# Mutants of a minibinder against a Halomonas CheY-like protein

The target is a CheY-like chemotaxis protein from Halomonas.

Target sequence: MAMVLLVMKRPGNARVMANALTTGGHTAISASNHEALTVAMAQFGGPCIAIVDVSDFGPADWQMCQTLHRHAVRFIVLCADHEARRGGQALRYGASSLLQKPIKKPVLLGLLSELTGEATAL

Starting binder sequence: SNPENRRPFLVRFRLGGTILILRILAETEREARRMAERMFRRYERREERIRRRSGNHNDDPLQWL

This is the structural model for those sequences.
Amino acid sequence: MAMVLLVMKRPGNARVMANALTTGGHTAISASNHEALTVAMAQFGGPCIAIVDVSDFGPADWQMCQTLHRHAVRFIVLCADHEARRGGQALRYGASSLLQKPIKKPVLLGLLSELTGEATAL
Amino acid sequence: SNPENRRPFLVRFRLGGTILILRILAETEREARRMAERMFRRYERREERIRRRSGNHNDDPLQWL
Repeated sequence: MAMVLLVMKRPGNARVMANALTTGGHTAISASNHEALTVAMAQFGGPCIAIVDVSDFGPADWQMCQTLHRHAVRFIVLCADHEARRGGQALRYGASSLLQKPIKKPVLLGLLSELTGEATAL
Repeated sequence: SNPENRRPFLVRFRLGGTILILRILAETEREARRMAERMFRRYERREERIRRRSGNHNDDPLQWL
């Protein structure tokens, strides 16, 4: 179980992801700009992870990746295969991993489990 | 090994038809690849167990705009 910040410009993508996460037993809050992200982060009392869809990012939107990195919030980047430069940019801002669209639900949920450290090495 | 000499490496995998890139901090590329392969194999075994329990319902891709 994890608290998940959905950083996405497209409300349809945020809805699809939130539905997948809720079905998986996670709680999700979305933000489409830096101000909304700041508000969402102030409302969390504990650790969270972010999922960042870089589609339609303008120059100011990259501040959200910087803010996540500065607050030690790990994030997974989602990008289409034709958005490789945007994916690379997010990785340079410190993204923990990148998933190329289309994304299968078990792959996403498994990666969330790995990055939240739910399993301890035996 | 000296943990203070770690730098980021990007390691690419294909899992269930999805491309996954992991950002791994390690001293050398060889070390980063070993760490990433261990994570990937643990993840692969976990996915296989979930798939066997759930059947094929979890294989549908998420619809993106």

All structures here are modeled, and every effect on binding is a prediction, not a measurement.

(1) The first mutant carries L15G, M39F and L65K. In the starting binder, L15 on the first strand rests on target V107, M39 in the helix meets target E114, and the C-terminal L65 lies against target N13. Predicted binding is about unchanged, so the starting design is kept. G15 loses the contact, F39 reaches target L111 and L122 as well as E114, and the K65 backbone hydrogen-bonds to target R10 and N13. Gains and losses may cancel.

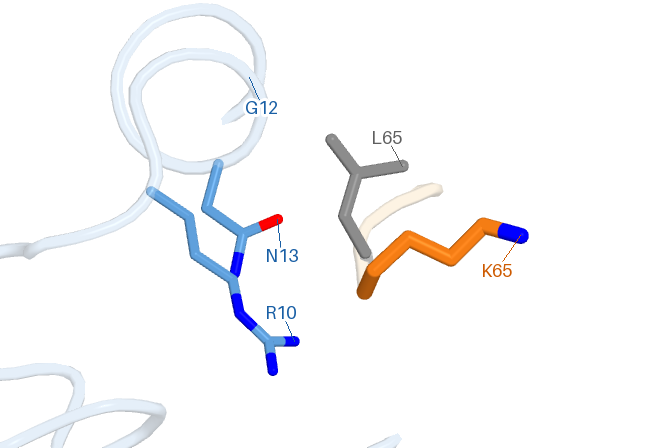
L65K beside target R10 and N13, with the old side chain in gray, the new one in orange and target residues in blue. Here and below, any dashes link polar atoms that lie close in one sampled model; only those that persist from model to model count as bonds in the text.

(2) L20P and R23P alter the second strand, and E47A the helix. L20 sits on target L99 and L111, R23 contacts target G94 and pairs its backbone with target S96, and E47 grazes target P106 and V107. This mutant is predicted to bind worse than the start, and cannot be placed reliably on the target. Proline lacks an amide hydrogen and fits strands poorly, so it may disrupt the pairing between the two proteins.

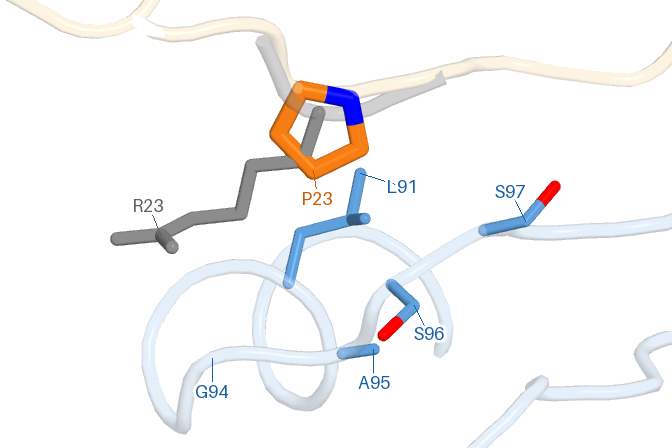
R23P near target G94, A95 and S96.

(3) L20Y, R23Q and E47S replace the same residues, which face target L99 and L111, G94 and S96, and P106 and V107, respectively. The calculation strongly disfavors this set relative to the start. No dependable binding mode emerges to explain why, although a tyrosine may be too large and polar for the space beside the target leucines.

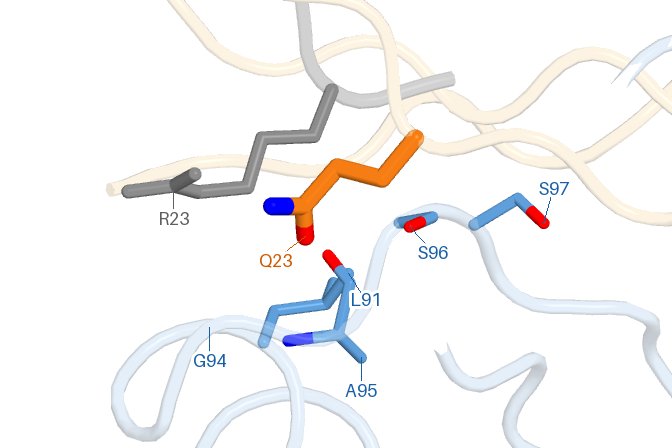
R23Q laid onto the starting pose, near target G94 and S96.

(4) L15Q and L20F change two strand leucines, the first touching target V107 and the second target L99 and L111. The pair is predicted to bind worse than the start, and its placement is uncertain. Either added polarity at position 15 or a rigid ring at position 20 could disturb the nonpolar packing.

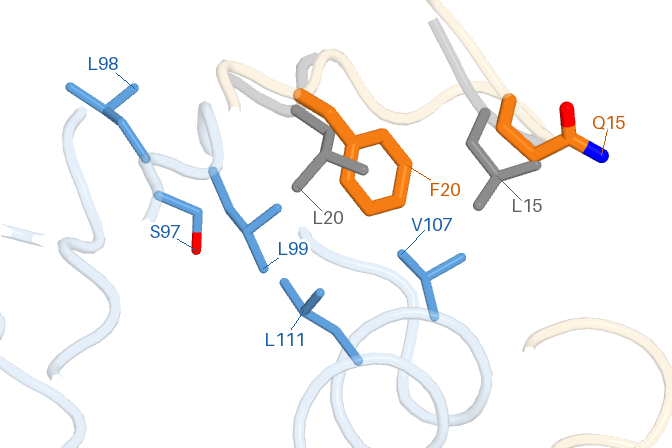
L20F and L15Q with target L99, V107 and L111.

(5) The next mutant combines L10Q, I21M and N58W. Strand residues L10 and I21 both cover target L91, I21 also packs and pairs with target L98, and loop residue N58 brushes target P106. The calculation disfavors the combination against the start and settles on no clear complex. Poorer hydrophobic cover of target L91 is one possible cause.

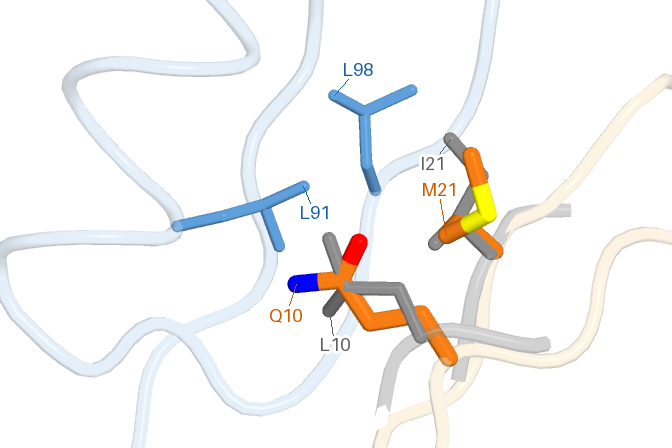
I21M and L10Q beside target L91 and L98.

(6) L22F and R23M on the second strand are joined by N58D. L22 lightly touches target S96, S97 and L111, R23 lies along target G94 and S96, and N58 skims target P106. Predicted binding is far worse than for the start. The model is too uncertain to assign contacts, so crowding by F22 and the altered charges at positions 23 and 58 remain conjectures.

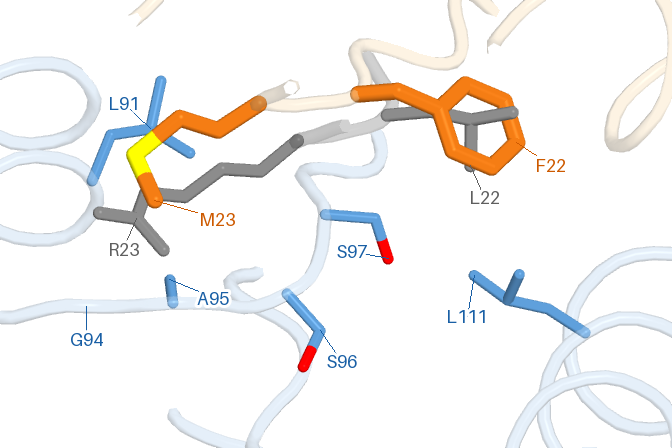
R23M and L22F with target G94, S96, S97 and L111.

(7) L20F is paired with the helix mutation R46Y. L20 contacts target L99 and L111, while R46 just reaches target G110, S113 and E114. This mutant is disfavored relative to the start and has no trustworthy pose. Every mutant with an aromatic residue at position 20 has fared poorly, which hints at limited room, but losing a positive charge near target E114 could also matter.

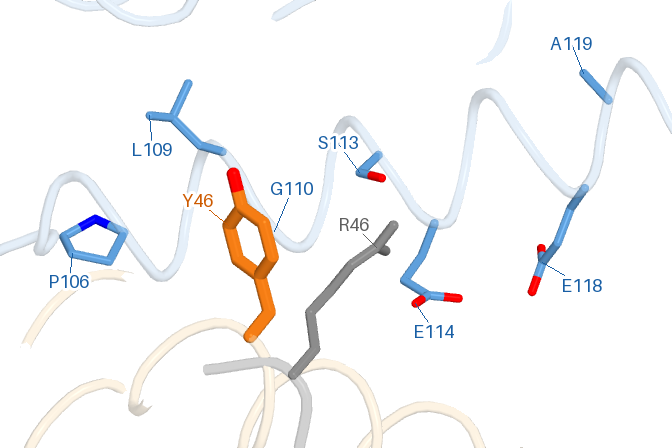
R46Y near target G110, S113 and E114.

(8) L15D and I19R put charges on the two strands. L15 rests on target V107, and I19 both packs against target Q100 and pairs with its backbone. The mutant is predicted to bind worse, leaving the start as the best design so far. Its docking is unresolved. Aspartate may suit the target valine poorly, and arginine favors a strand less than isoleucine does.

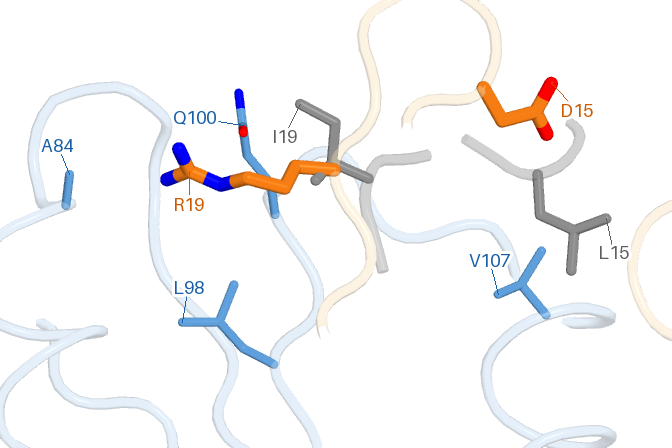
I19R and L15D with target L98, Q100 and V107.

(9) W64V and L65S shrink the last two residues of the binder's tail, both of which lie against target N13. The mutant is predicted to bind far better than the start, and both mutations are carried forward. V64 contacts target N13, V16 and K101, and the S65 backbone hydrogen-bonds to target R10, N13 and K101. Binder T18 also gains a hydrogen bond to the backbone of target K104. The smaller pair probably lets the tail settle more closely into the surface.

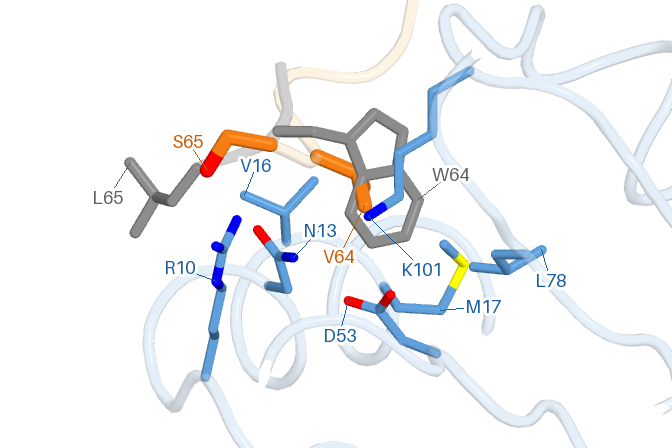
L65S and W64V among target R10, N13, V16 and K101.

(10) L15A and V64A trim the strand leucine on target V107 and the tail valine on target N13, V16 and K101. Compared with mutant 9, the pair is strongly disfavored. Both alanines make only glancing contact. Although R23 gains a hydrogen bond to the backbone of target L91, the tail loosens: P61 leaves target P102, L62 leaves target V16, and S65 loses its bond to target N13. Alanine may be too small to seat the tail, though L15A could share the blame.

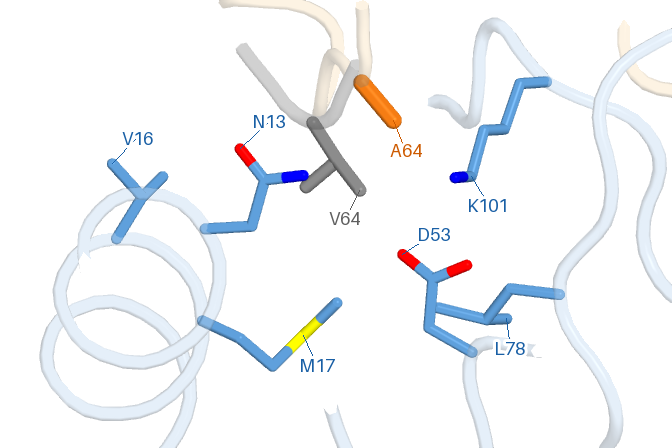
V64A near target N13, V16 and K101.

(11) G16L, E47V and S65L are made together. G16, in the loop between the strands, grazes target K104 and V107, E47 grazes target P106, and S65 bonds through its backbone to target R10, N13 and K101. The calculation favors this mutant over mutant 9, and all three mutations are kept. L16 covers target V107 and makes a backbone hydrogen bond to target K104, V47 rests on target P106, and L65 retains the bonds that serine made. The added nonpolar contact seems to outweigh packing lost by binder L20, I21 and M39.

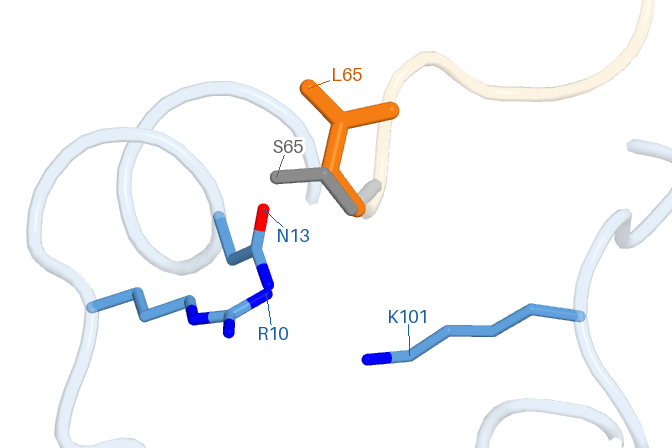
S65L beside target R10, N13 and K101.

(12) L15G accompanies D59F and L62F in the tail. L15 now only brushes target V107, and D59 brushes target K104 and P106. L62 sits among target V16, K105 and L108 and pairs its backbone with target I103. The mutant is predicted to bind far worse than mutant 11. None of the new residues holds a steady contact, the binder shifts, and T18 loses target I103, K104 and V107. The ring may not fit where L62 anchored the tail.

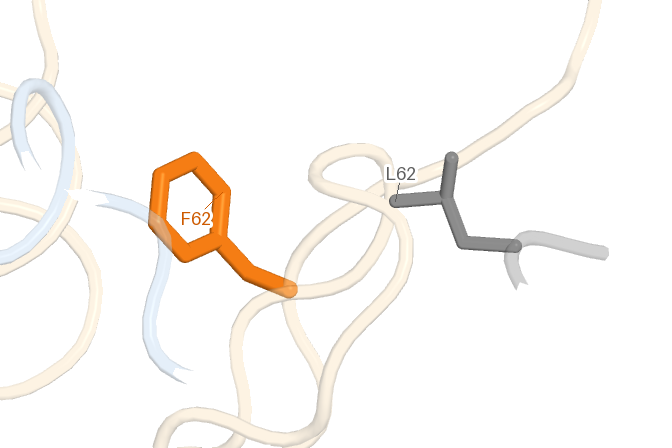
L62F with the earlier binder laid onto the new pose, and no target residue close enough to be drawn.

(13) This mutant carries I19Y, R23S and L62Y. I19 pairs with target Q100, R23 contacts target L91, G94 and S96, and L62 occupies the site formed by target V16, K105 and L108. The calculation strongly disfavors it against mutant 11. Y19 preserves the old contacts, S23 keeps only the backbone pairing with target S96, and Y62 scarcely reaches target I103. Nearby P61 and V64 also lose packing. An aromatic residue again seems to unseat position 62, although shortening R23 may contribute.

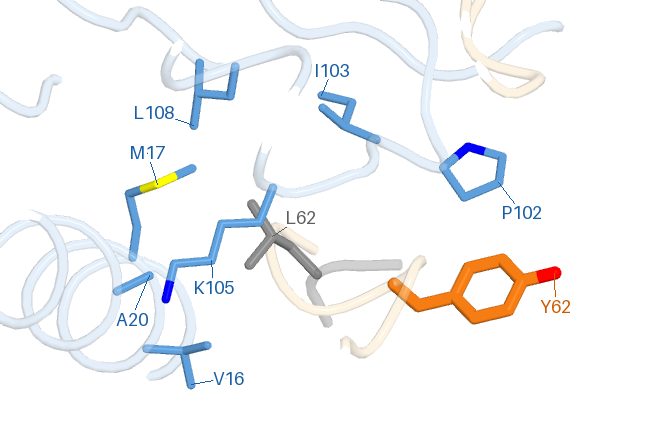
L62Y with target V16, I103, K105 and L108.

(14) T18W and V47M enlarge one strand residue and one helix residue. T18 contacts target I103 and V107 and hydrogen-bonds to the backbone of target K104, while V47 sits on target P106. Predicted binding is far worse than for mutant 11. M47 touches target P106 and V107. W18 lies on target L99 and V107 without the hydrogen bond, and binder L16 loses target K104 and V107. The bulky indole, lacking threonine's hydroxyl, probably displaces the adjoining loop.

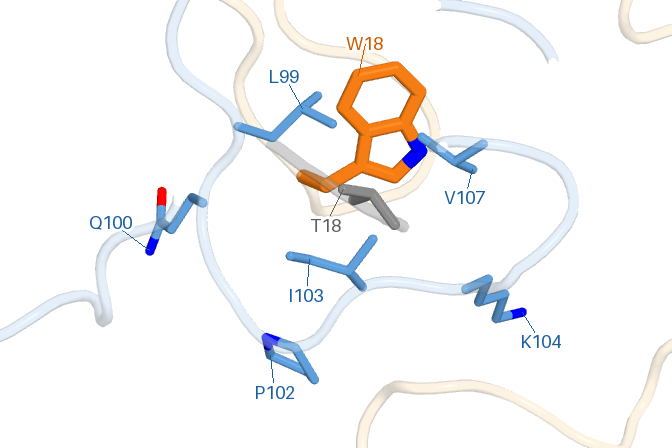
T18W among target L99, I103, K104 and V107.

(15) I21F and L65H replace the strand residue paired with target L98 and the terminal residue bonded to target R10, N13 and K101. The calculation finds little difference from mutant 11, which remains the best design so far. Both new residues reproduce the old contacts, and L20 regains target L99. These positions may be tolerant because much of their interaction runs through the backbone.

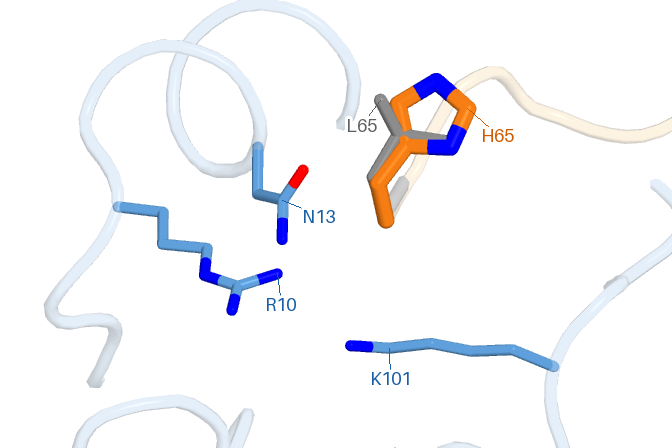
L65H beside target R10, N13 and K101.

(16) V47Y and R49S both lie in the helix, where V47 contacts target P106 and R49 has no lasting target partner. The pair is predicted to bind far worse than mutant 11. Y47 stays on target P106 and adds a hydrogen bond to its backbone, and L20 gains target L99 and L111. However, R46 loses packing with target S113 and E114, and I50 with target L109. The larger side chain may prop this part of the helix away, though an indirect effect of R49S is not excluded.

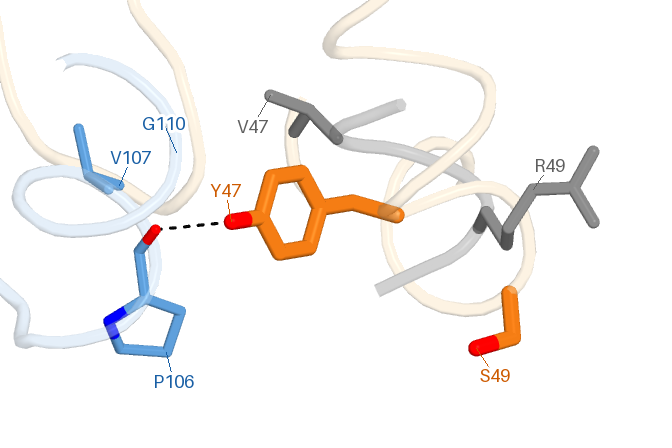
V47Y and R49S with target P106, V107 and G110, the earlier binder laid onto the new pose.

(17) Y43I changes a helix residue resting on target L111, and L65K changes the terminal residue bonded to target R10, N13 and K101. This mutant is predicted to bind better than mutant 11, and both mutations are retained. I43 contacts target L111 and E114, while K65 keeps the same backbone bonds. L20 regains target L99 and L111, and M39 regains target E114. The smaller isoleucine may let the helix and strand fit more snugly, but its effect is not separated from that of the lysine.

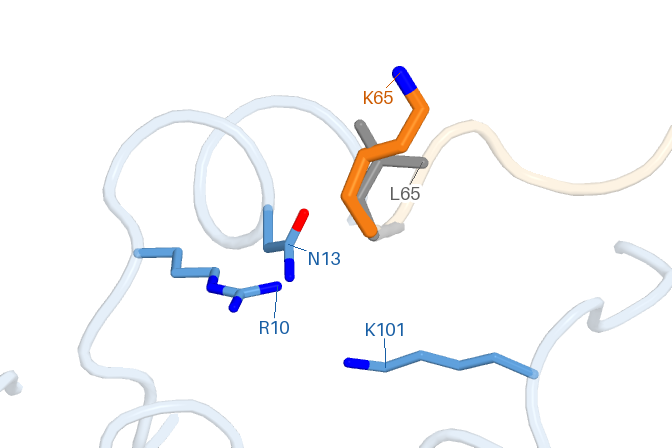
L65K beside target R10, N13 and K101.

(18) L10I and L20R replace the strand leucines lying on target L91 and on target L99 and L111, respectively. Relative to mutant 17, the calculation strongly disfavors the pair. I10 only skims target L91. R20 now pairs with the backbone of target L98 and T18 with that of target Q100, and both L16 and T18 lose their bonds to target K104. The strand appears to slip by one residue, plausibly to keep the arginine's charge out of a hydrophobic patch.

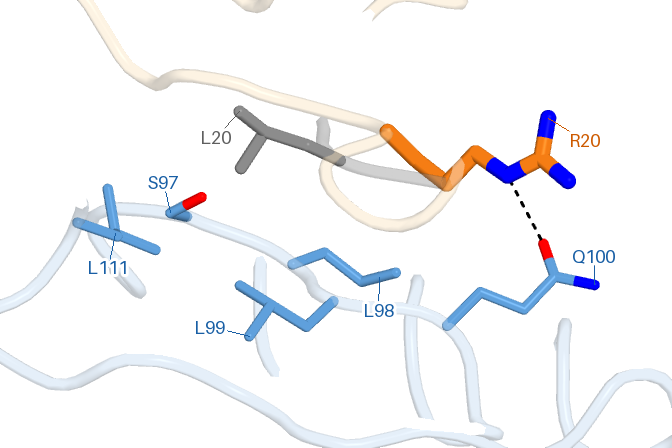
L20R with target L98, L99, Q100 and L111.

The best design overall is mutant 17, which carries G16L, Y43I, E47V, W64V and L65K and is predicted to bind far better than the start.

Final binder sequence: SNPENRRPFLVRFRLLGTILILRILAETEREARRMAERMFRRIERRVERIRRRSGNHNDDPLQVK

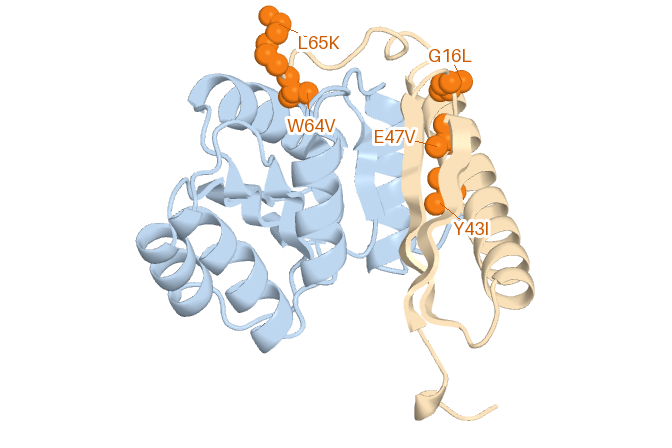
The final complex, with the target in pale blue, the binder in pale orange and side chains that differ from the start as orange spheres.

The predictions favor a binder that engages this target with a strand, a helix and a tail, although each positional preference is inferred from mutations made in groups. In the strand, binder I19, I21 and R23 pair with the backbones of target Q100, L98 and S96. The favored side chains are a small hydrogen-bonding threonine at 18, leucine at 20 against target L99 and L111, and arginine at 23. Leucines at 10 and 16 cover target L91 and V107. Proline in the strand, tryptophan at 18, and aromatic or charged residues at 20 all occur in disfavored mutants, whereas position 21 appears to accept phenylalanine.

In the helix, the calculation favors compact, branched hydrophobic residues, with isoleucine at 43 on target L111 and valine at 47 on target P106. Larger residues at 47 occur only in strongly disfavored mutants. Binder R42 and R46 complement this packing with salt bridges to target E114.

In the tail, the predictions favor leucine at 62, seated among target V16, M17, K105 and L108, and valine at 64 against target N13, V16 and K101. They argue against aromatic rings at either position and against alanine at 64. Position 65 accepts varied side chains, probably because its backbone supplies the hydrogen bonds to target R10, N13 and K101.